Reading a minibinder's interface with a Knr4/Smi1-like protein

The starting design is a 92-residue minibinder that rests its second and third helices against its target, a Knr4/Smi1-like domain-containing protein from Alphaproteobacteria. Helix 2 lies across strands and loops bearing both nonpolar and acidic side chains, while helix 3 mainly meets loops. All structures and outcomes here come from a computational model, and real binding may differ.

Target sequence: MTTEREEFDRLCQAGEVSGPVGDLAIAQAEADLGVQFPLEYRELLQKYGAVLAGGLEVYGLPKMERNDPPLWQDVVAVTKQLREWKQIGADRQSFIPICDDGSGVYFYLDTLASPATKIYAVGPGKEQAFETSLFRFLLDLSGGKVIV

Starting binder sequence: SARAVRDAARREMRLLLSDVESGGPEAAEAARYVRAFVEVIEVKVRGLERYDPDDPAVLEAFERQLEELEFVRRLVRAKLPRLEAAARRARQ

Folding the sequences together gives this model.
């Protein structure tokens, strides 16, 4: 657990993060979406905001003044956009997308499991659950070890 | 076609990297930021070669991604004059 967080932090230090997010902004995002984020995702937002590192994109809560051009993605905006597009998986109100593989597969946090982390990959003809920690999952995804 | 979208995305990534690498040392933070984004997109484009279903929704997702990449490149190009001006002032 501590080693995974240290490894993820090194990945973020070698990449680009939008910056720490305060608890009020996180609570507002939770209220906007009608969910409670898992503790690990809240920690990621608090420490990094949004992430572009090691070929990995993690949606978060980037501050507008640092997001120009807007390369970091906002998790509230992405969630609403996928619901509008009727993206498979996004019709489940407890599912919050945090990253994707570019092919129409999104990785969702199932917030009914909050405060625990439960992750689903959902795409055309695909659905797979992951019972790992958030940081182990993201490191595996970055390393090309996640096959859906 | 998914192949055409992939080829277009690779072209936009090359152009985007070329645009930011033309900046001076004082633009290094902006270049790192854009490069981190391009690396993410490159990973996604490479992954498409393994995932090629004949599904219109998958193709639509690729097209959305390409449109976003084209938009980002336009924004970066608009920012380049400010980065170049800042670099010129720093060299005084």

Each design changes the template, the best binder so far, and is compared with it.

The binder's K44, on helix 2, forms salt bridges with target E57 and D100 and lies against D101 and G102. What does K44E do?

Prediction: It is expected to reduce affinity sharply, and the model cannot place the binder reliably. Glutamate probably repels the two acids that lysine paired with.

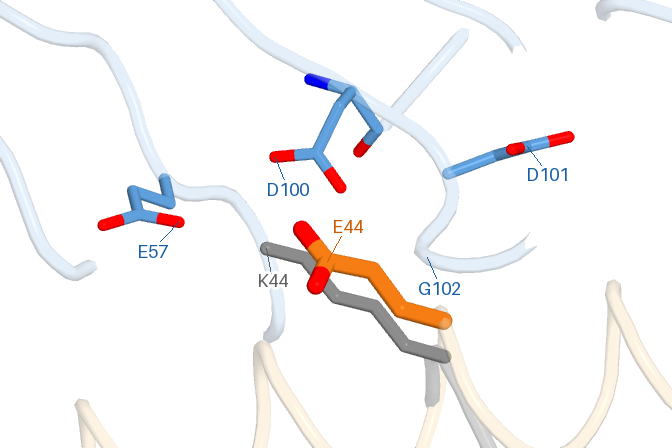
K44E laid onto the template's pose, with the old side chain gray, the new one orange, and target E57, D100, D101 and G102 blue. Each close-up shows one of several predicted models, with close polar atoms joined by dashes; the text counts only contacts that most of the models share.

Y33 on helix 2 rests on target E16 and W72, while F62 on helix 3 only grazes target G102. How does Y33F/F62R fare?

Prediction: This design is far less likely to bind, by the model, and has no dependable bound arrangement. The lost hydroxyl, the charge replacing an aromatic ring, or both could be responsible.

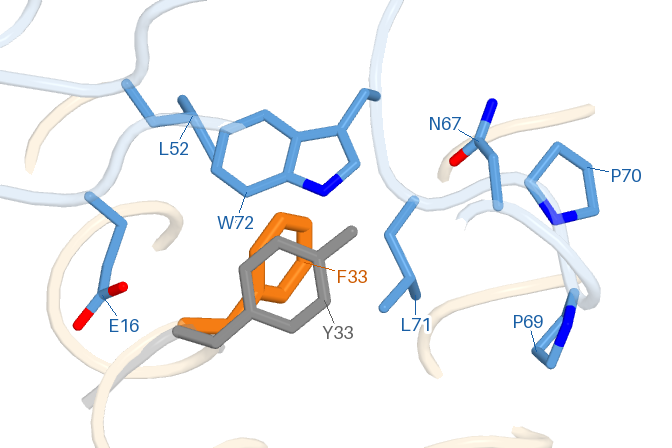
Y33F among target residues including E16, L71 and W72.

L48 on helix 2 touches the target loop at G102 and S103. What follows from L48A?

Prediction: Binding is expected to stay about the same. Alanine makes no lasting contact, which suggests that leucine contributes little here. The template keeps L48.

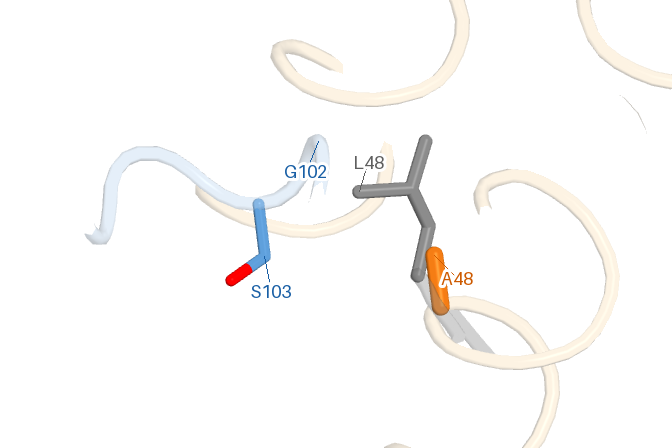
L48A beside target G102 and S103.

V40 on helix 2 sits against target L52, G55, L56 and E57. What happens with V40S?

Prediction: The change is predicted to diminish binding greatly. Serine touches only G55, and binder Y51 and K79 lose their contacts with target S103 and D68. A small polar group probably covers this partly nonpolar patch poorly.

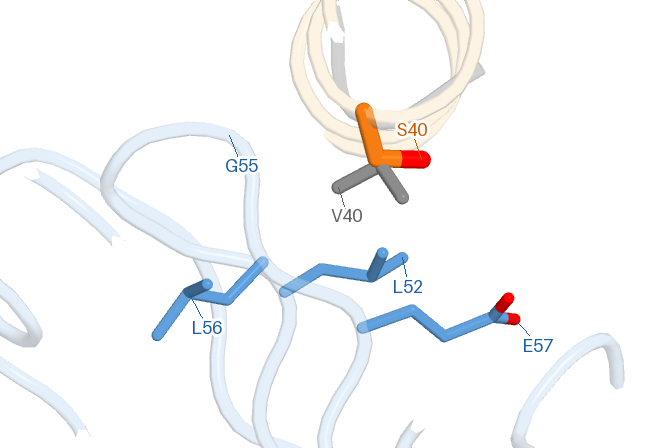
V40S with target L52, G55, L56 and E57.

The binder's E68, on helix 3, has no consistent contact with the target. What does E68R do?

Prediction: It is expected to enhance affinity greatly, and this design becomes the template. Arginine forms a salt bridge with target E57, hydrogen-bonds to the L71 backbone and lies against Q73. Binder R64 and F71 also gain contacts with target Y106 and P70. The benefit may come from these contacts, from removing a negative charge near E57, or both.

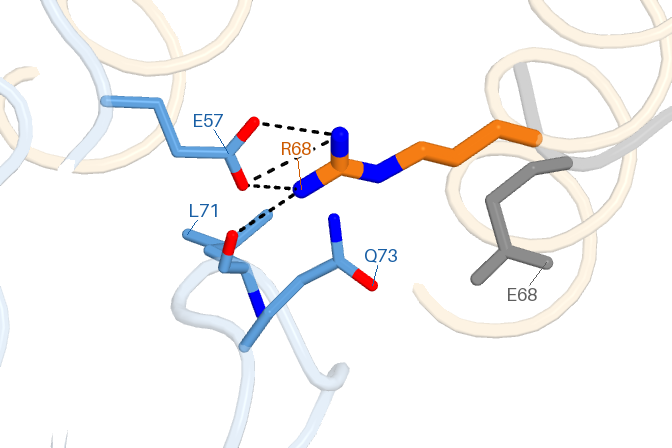
E68R with target E57, L71 and Q73.

On helix 2, E39 lies against target G54 and G55, and K44 pairs with target E57 and D100. What about E39R/K44A?

Prediction: The pair is expected to hurt badly, leaving the binder's placement uncertain. A plausible cause is that alanine offers the two acids no partner, though the arginine's share cannot be separated.

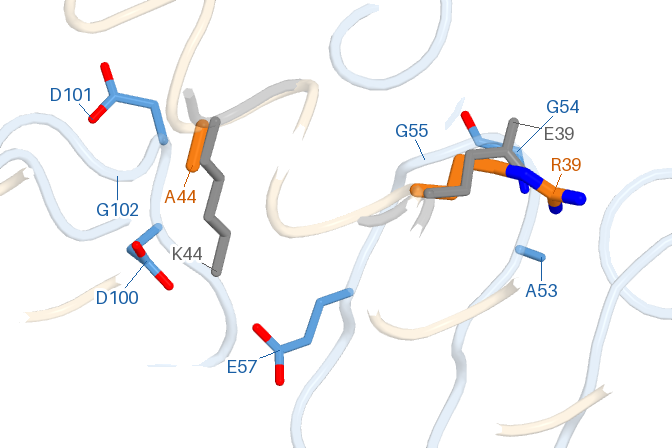
E39R/K44A laid onto the template's pose, near target G54, G55, E57 and D100.

The binder's V72, on helix 3, touches target P69 and L71. How does V72W fare?

Prediction: Modelled binding falls steeply. Tryptophan keeps only the L71 contact, and although binder Y33 now also reaches that leucine, binder R64 loses its hydrogen bond to target Y106. The ring may be too bulky to settle against this loop.

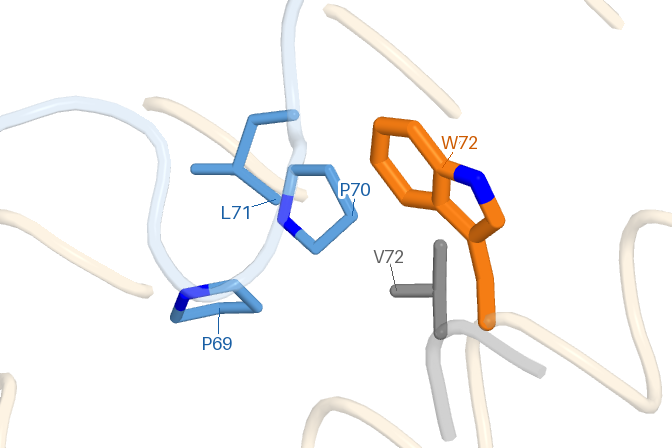
V72W beside target P69, P70 and L71.

Next door, the binder's F71 leans on target P70. What comes of F71W?

Prediction: Little change in affinity is expected, and F71 stays. Tryptophan also rests on P70, so either ring seems to suit the proline. Binder K79 loses a salt bridge with target D68 at no evident cost.

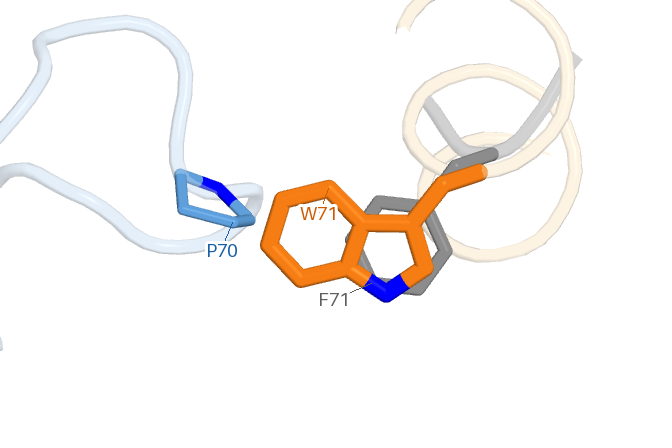
F71W beside target P70.

L75 on helix 3 covers target P69 and P70. Does L75Q make a difference?

Prediction: The design is about as likely to bind, by the model, and is not carried forward. Glutamine meets both prolines, probably using the nonpolar part of its side chain.

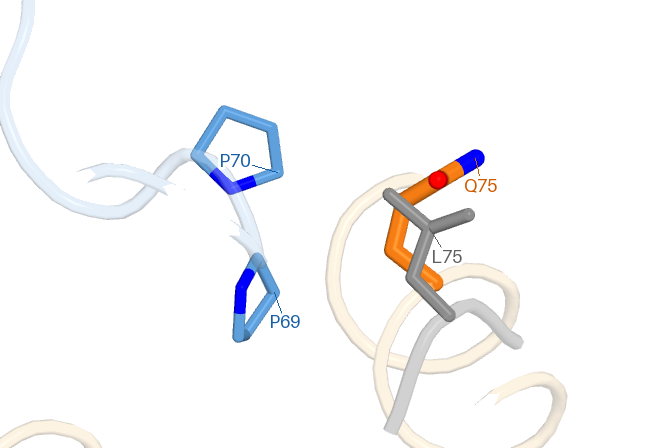
L75Q with target P69 and P70.

Back on helix 2, V40 still contacts target L52, G55, L56 and E57. What does V40H do?

Prediction: It is expected to reduce affinity severely. Histidine keeps those neighbours and adds hydrogen bonds to the G55 and E57 backbone, but the binder shifts, and its Y33, A36 and A61 lose contacts with target R66, E16 and S103, respectively. Taken with V40S, this suggests a site suited to a compact nonpolar side chain.

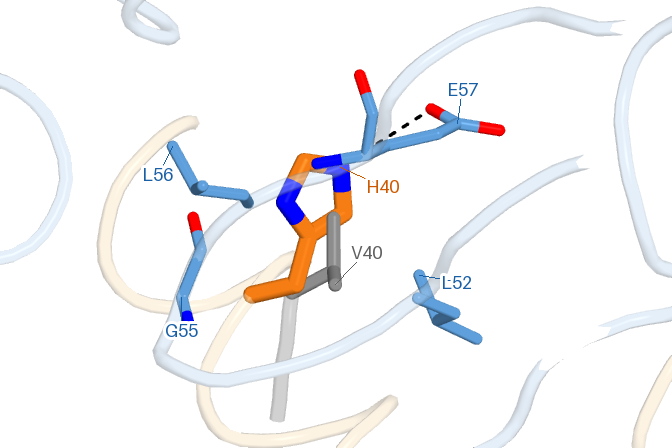
V40H with target L52, G55, L56 and E57.

R32 on helix 2 lies along target E16 and forms a salt bridge with it. What follows from R32L?

Prediction: The change is predicted to diminish binding. Leucine hardly reaches E16, and binder E39 loses contact with target G55. A purely nonpolar side chain is probably a poor neighbour for this acid.

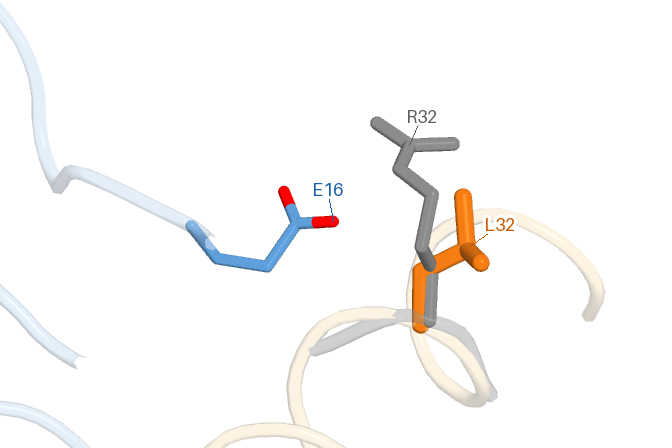
R32L beside target E16.

On helix 2, A30 has no regular target contact, while Y33 touches target E16 and W72 and hydrogen-bonds to R66. How does A30L/Y33I fare?

Prediction: The pair is predicted to boost binding, and both changes join E68R in the template. L30 reaches target P69. I33 keeps target E16 and W72 and adds L71, giving up the hydrogen bond, while binder R32 lies less closely against E16. Better nonpolar coverage of the loop is a likely reason, but neither change can be credited alone.

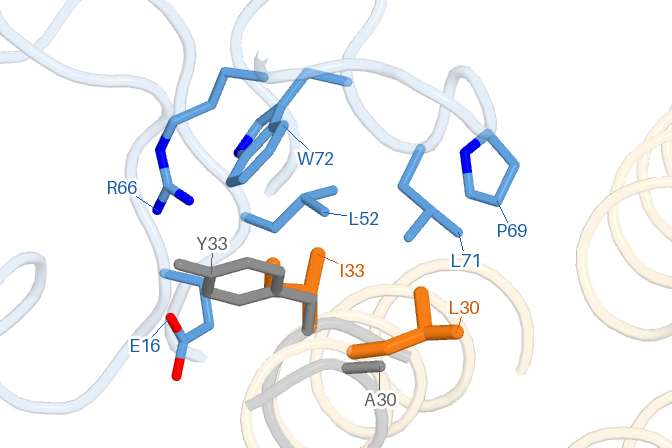
A30L/Y33I with target E16, R66, P69, L71 and W72.

The binder's R68 pairs with target E57, bonds to the L71 backbone and touches Q73. What happens with R68S?

Prediction: Affinity is expected to hold roughly steady, and R68 stays. Serine makes no lasting contact, and binder V40, R64 and V76 lose contacts too, so the contacts do not explain the result. Perhaps much of the earlier gain came from removing glutamate, though the template has changed since then.

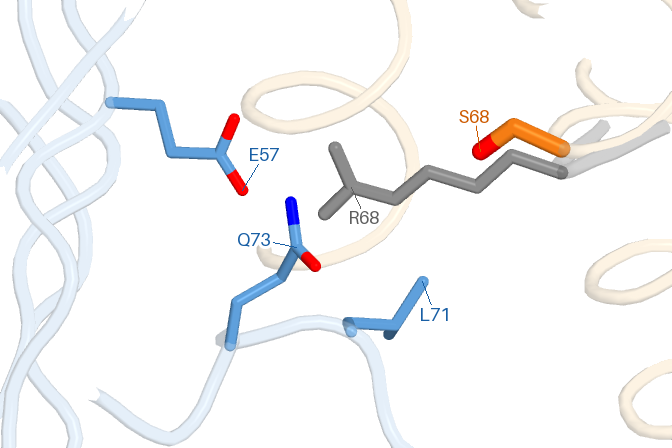
R68S with target E57, L71 and Q73.

L75 still covers target P69 and P70. What does removing its side chain with L75G do?

Prediction: The change is expected to be about neutral, and L75 stays. Glycine only brushes P69, and binder L30 loses contact with that proline. As with L75Q, the leucine appears dispensable.

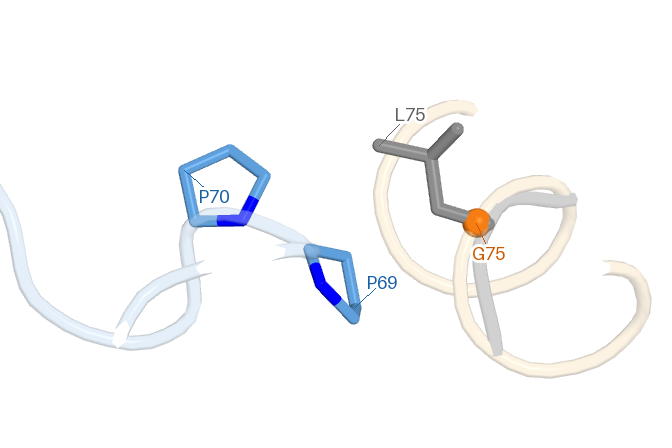
L75G with target P69 and P70.

In this template, binder L48 just grazes target S103, and binder F71 is similarly loose against target P70. What about L48Y/F71A?

Prediction: Modelled binding is much the same, and neither change is kept. Tyrosine skims target G102 and S103, alanine makes no consistent contact, and binder F62 and K79 pick up target S103 and P69. Both changed positions seem peripheral.

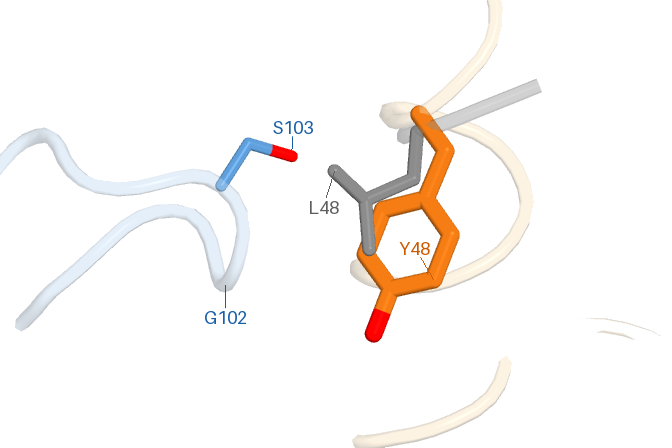
L48Y beside target G102 and S103.

On helix 2, V34 touches target L71 and V43 touches target G55. What comes of V34T/V43S?

Prediction: The pair is expected neither to help nor to hurt, so the template stands. Threonine scarcely reaches L71, while serine keeps G55. Binder R32 and K44 settle against target E16 and E57, while binder E39 and K44 ease away from target G55 and D100. These valines seem more tolerant of polarity than V40.

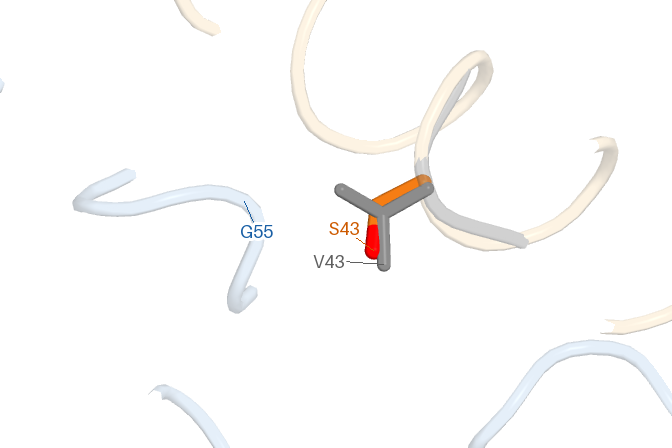
V43S beside target G55.

K44 forms salt bridges with target E57 and D100, and Y51, in a binder loop, touches target S103. How does K44Y/Y51D fare?

Prediction: The design is about equally likely to bind, by the model, and is not carried forward. Y44 hydrogen-bonds to both acids and the D100 backbone, and still lies along D100 to G102. D51 leaves the target, binder V58 gains target S103, and V40 loses target L52. Hydrogen bonds can apparently stand in for lysine's salt bridges, at least in this pairing.

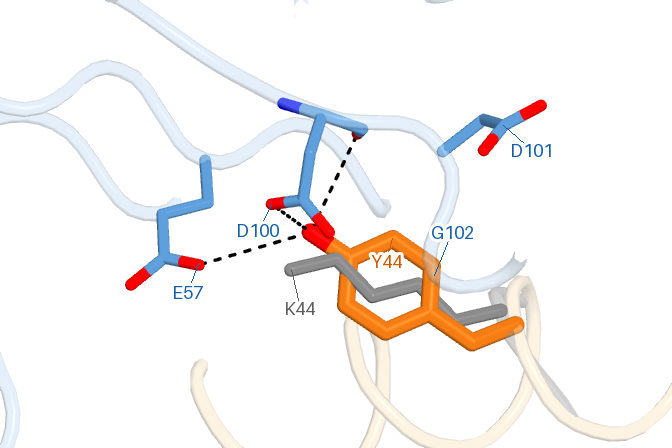
K44Y with target E57, D100, D101 and G102.

On helix 2, R32 pairs with target E16 and E39 rests on target G55. What does R32H/E39L do?

Prediction: No clear shift in affinity is expected, and the template is unchanged. Histidine hardly meets E16, leucine covers G54 and G55, and binder K79 gains target P69. Polar histidine may suit position 32 better than leucine did, or L39 may offset the lost salt bridge.

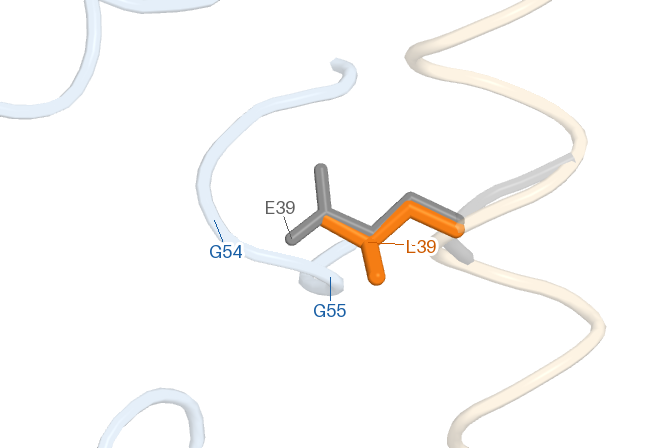
E39L beside target G54 and G55.

The best design overall carries A30L/Y33I/E68R. Its interface is modelled with confidence, and it is predicted to bind far better than the starting design.

Final binder sequence: SARAVRDAARREMRLLLSDVESGGPEAAELARIVRAFVEVIEVKVRGLERYDPDDPAVLEAFERQLERLEFVRRLVRAKLPRLEAAARRARQ

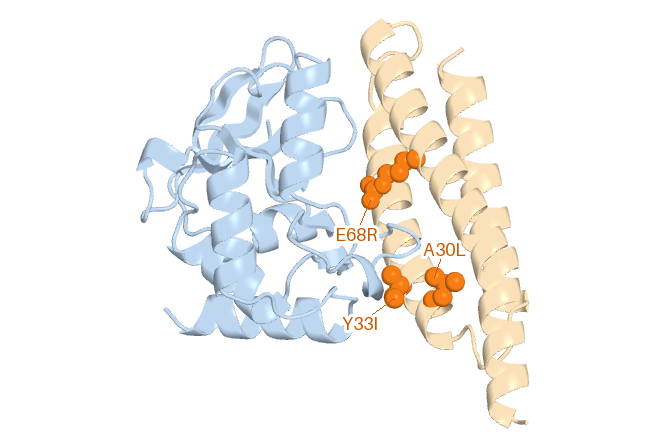
The final complex, with the target pale blue, the binder pale orange and the side chains of A30L/Y33I/E68R as orange spheres.

For this target, the predictions favor an interface carried by helix 2. Position 40 does best with compact, nonpolar valine against target L52 and G55 to E57. Position 44 appears to need a side chain that reaches target E57 and D100 and donates hydrogen bonds, as lysine and tyrosine do. Leucine and isoleucine together at 30 and 33 suit the target loop from P69 to W72, and arginine at 32 suits target E16. On helix 3, position 68 accepts arginine or serine, while positions 71 and 75 are forgiving, as is 48 on helix 2.

The predictions argue against acidic side chains at binder positions 44 and 68, near target E57, against serine or histidine at 40, against leucine alone replacing arginine at 32, and against the bulk of tryptophan at 72. Overall, they favor compatible charge and a fitting size over simply adding contacts.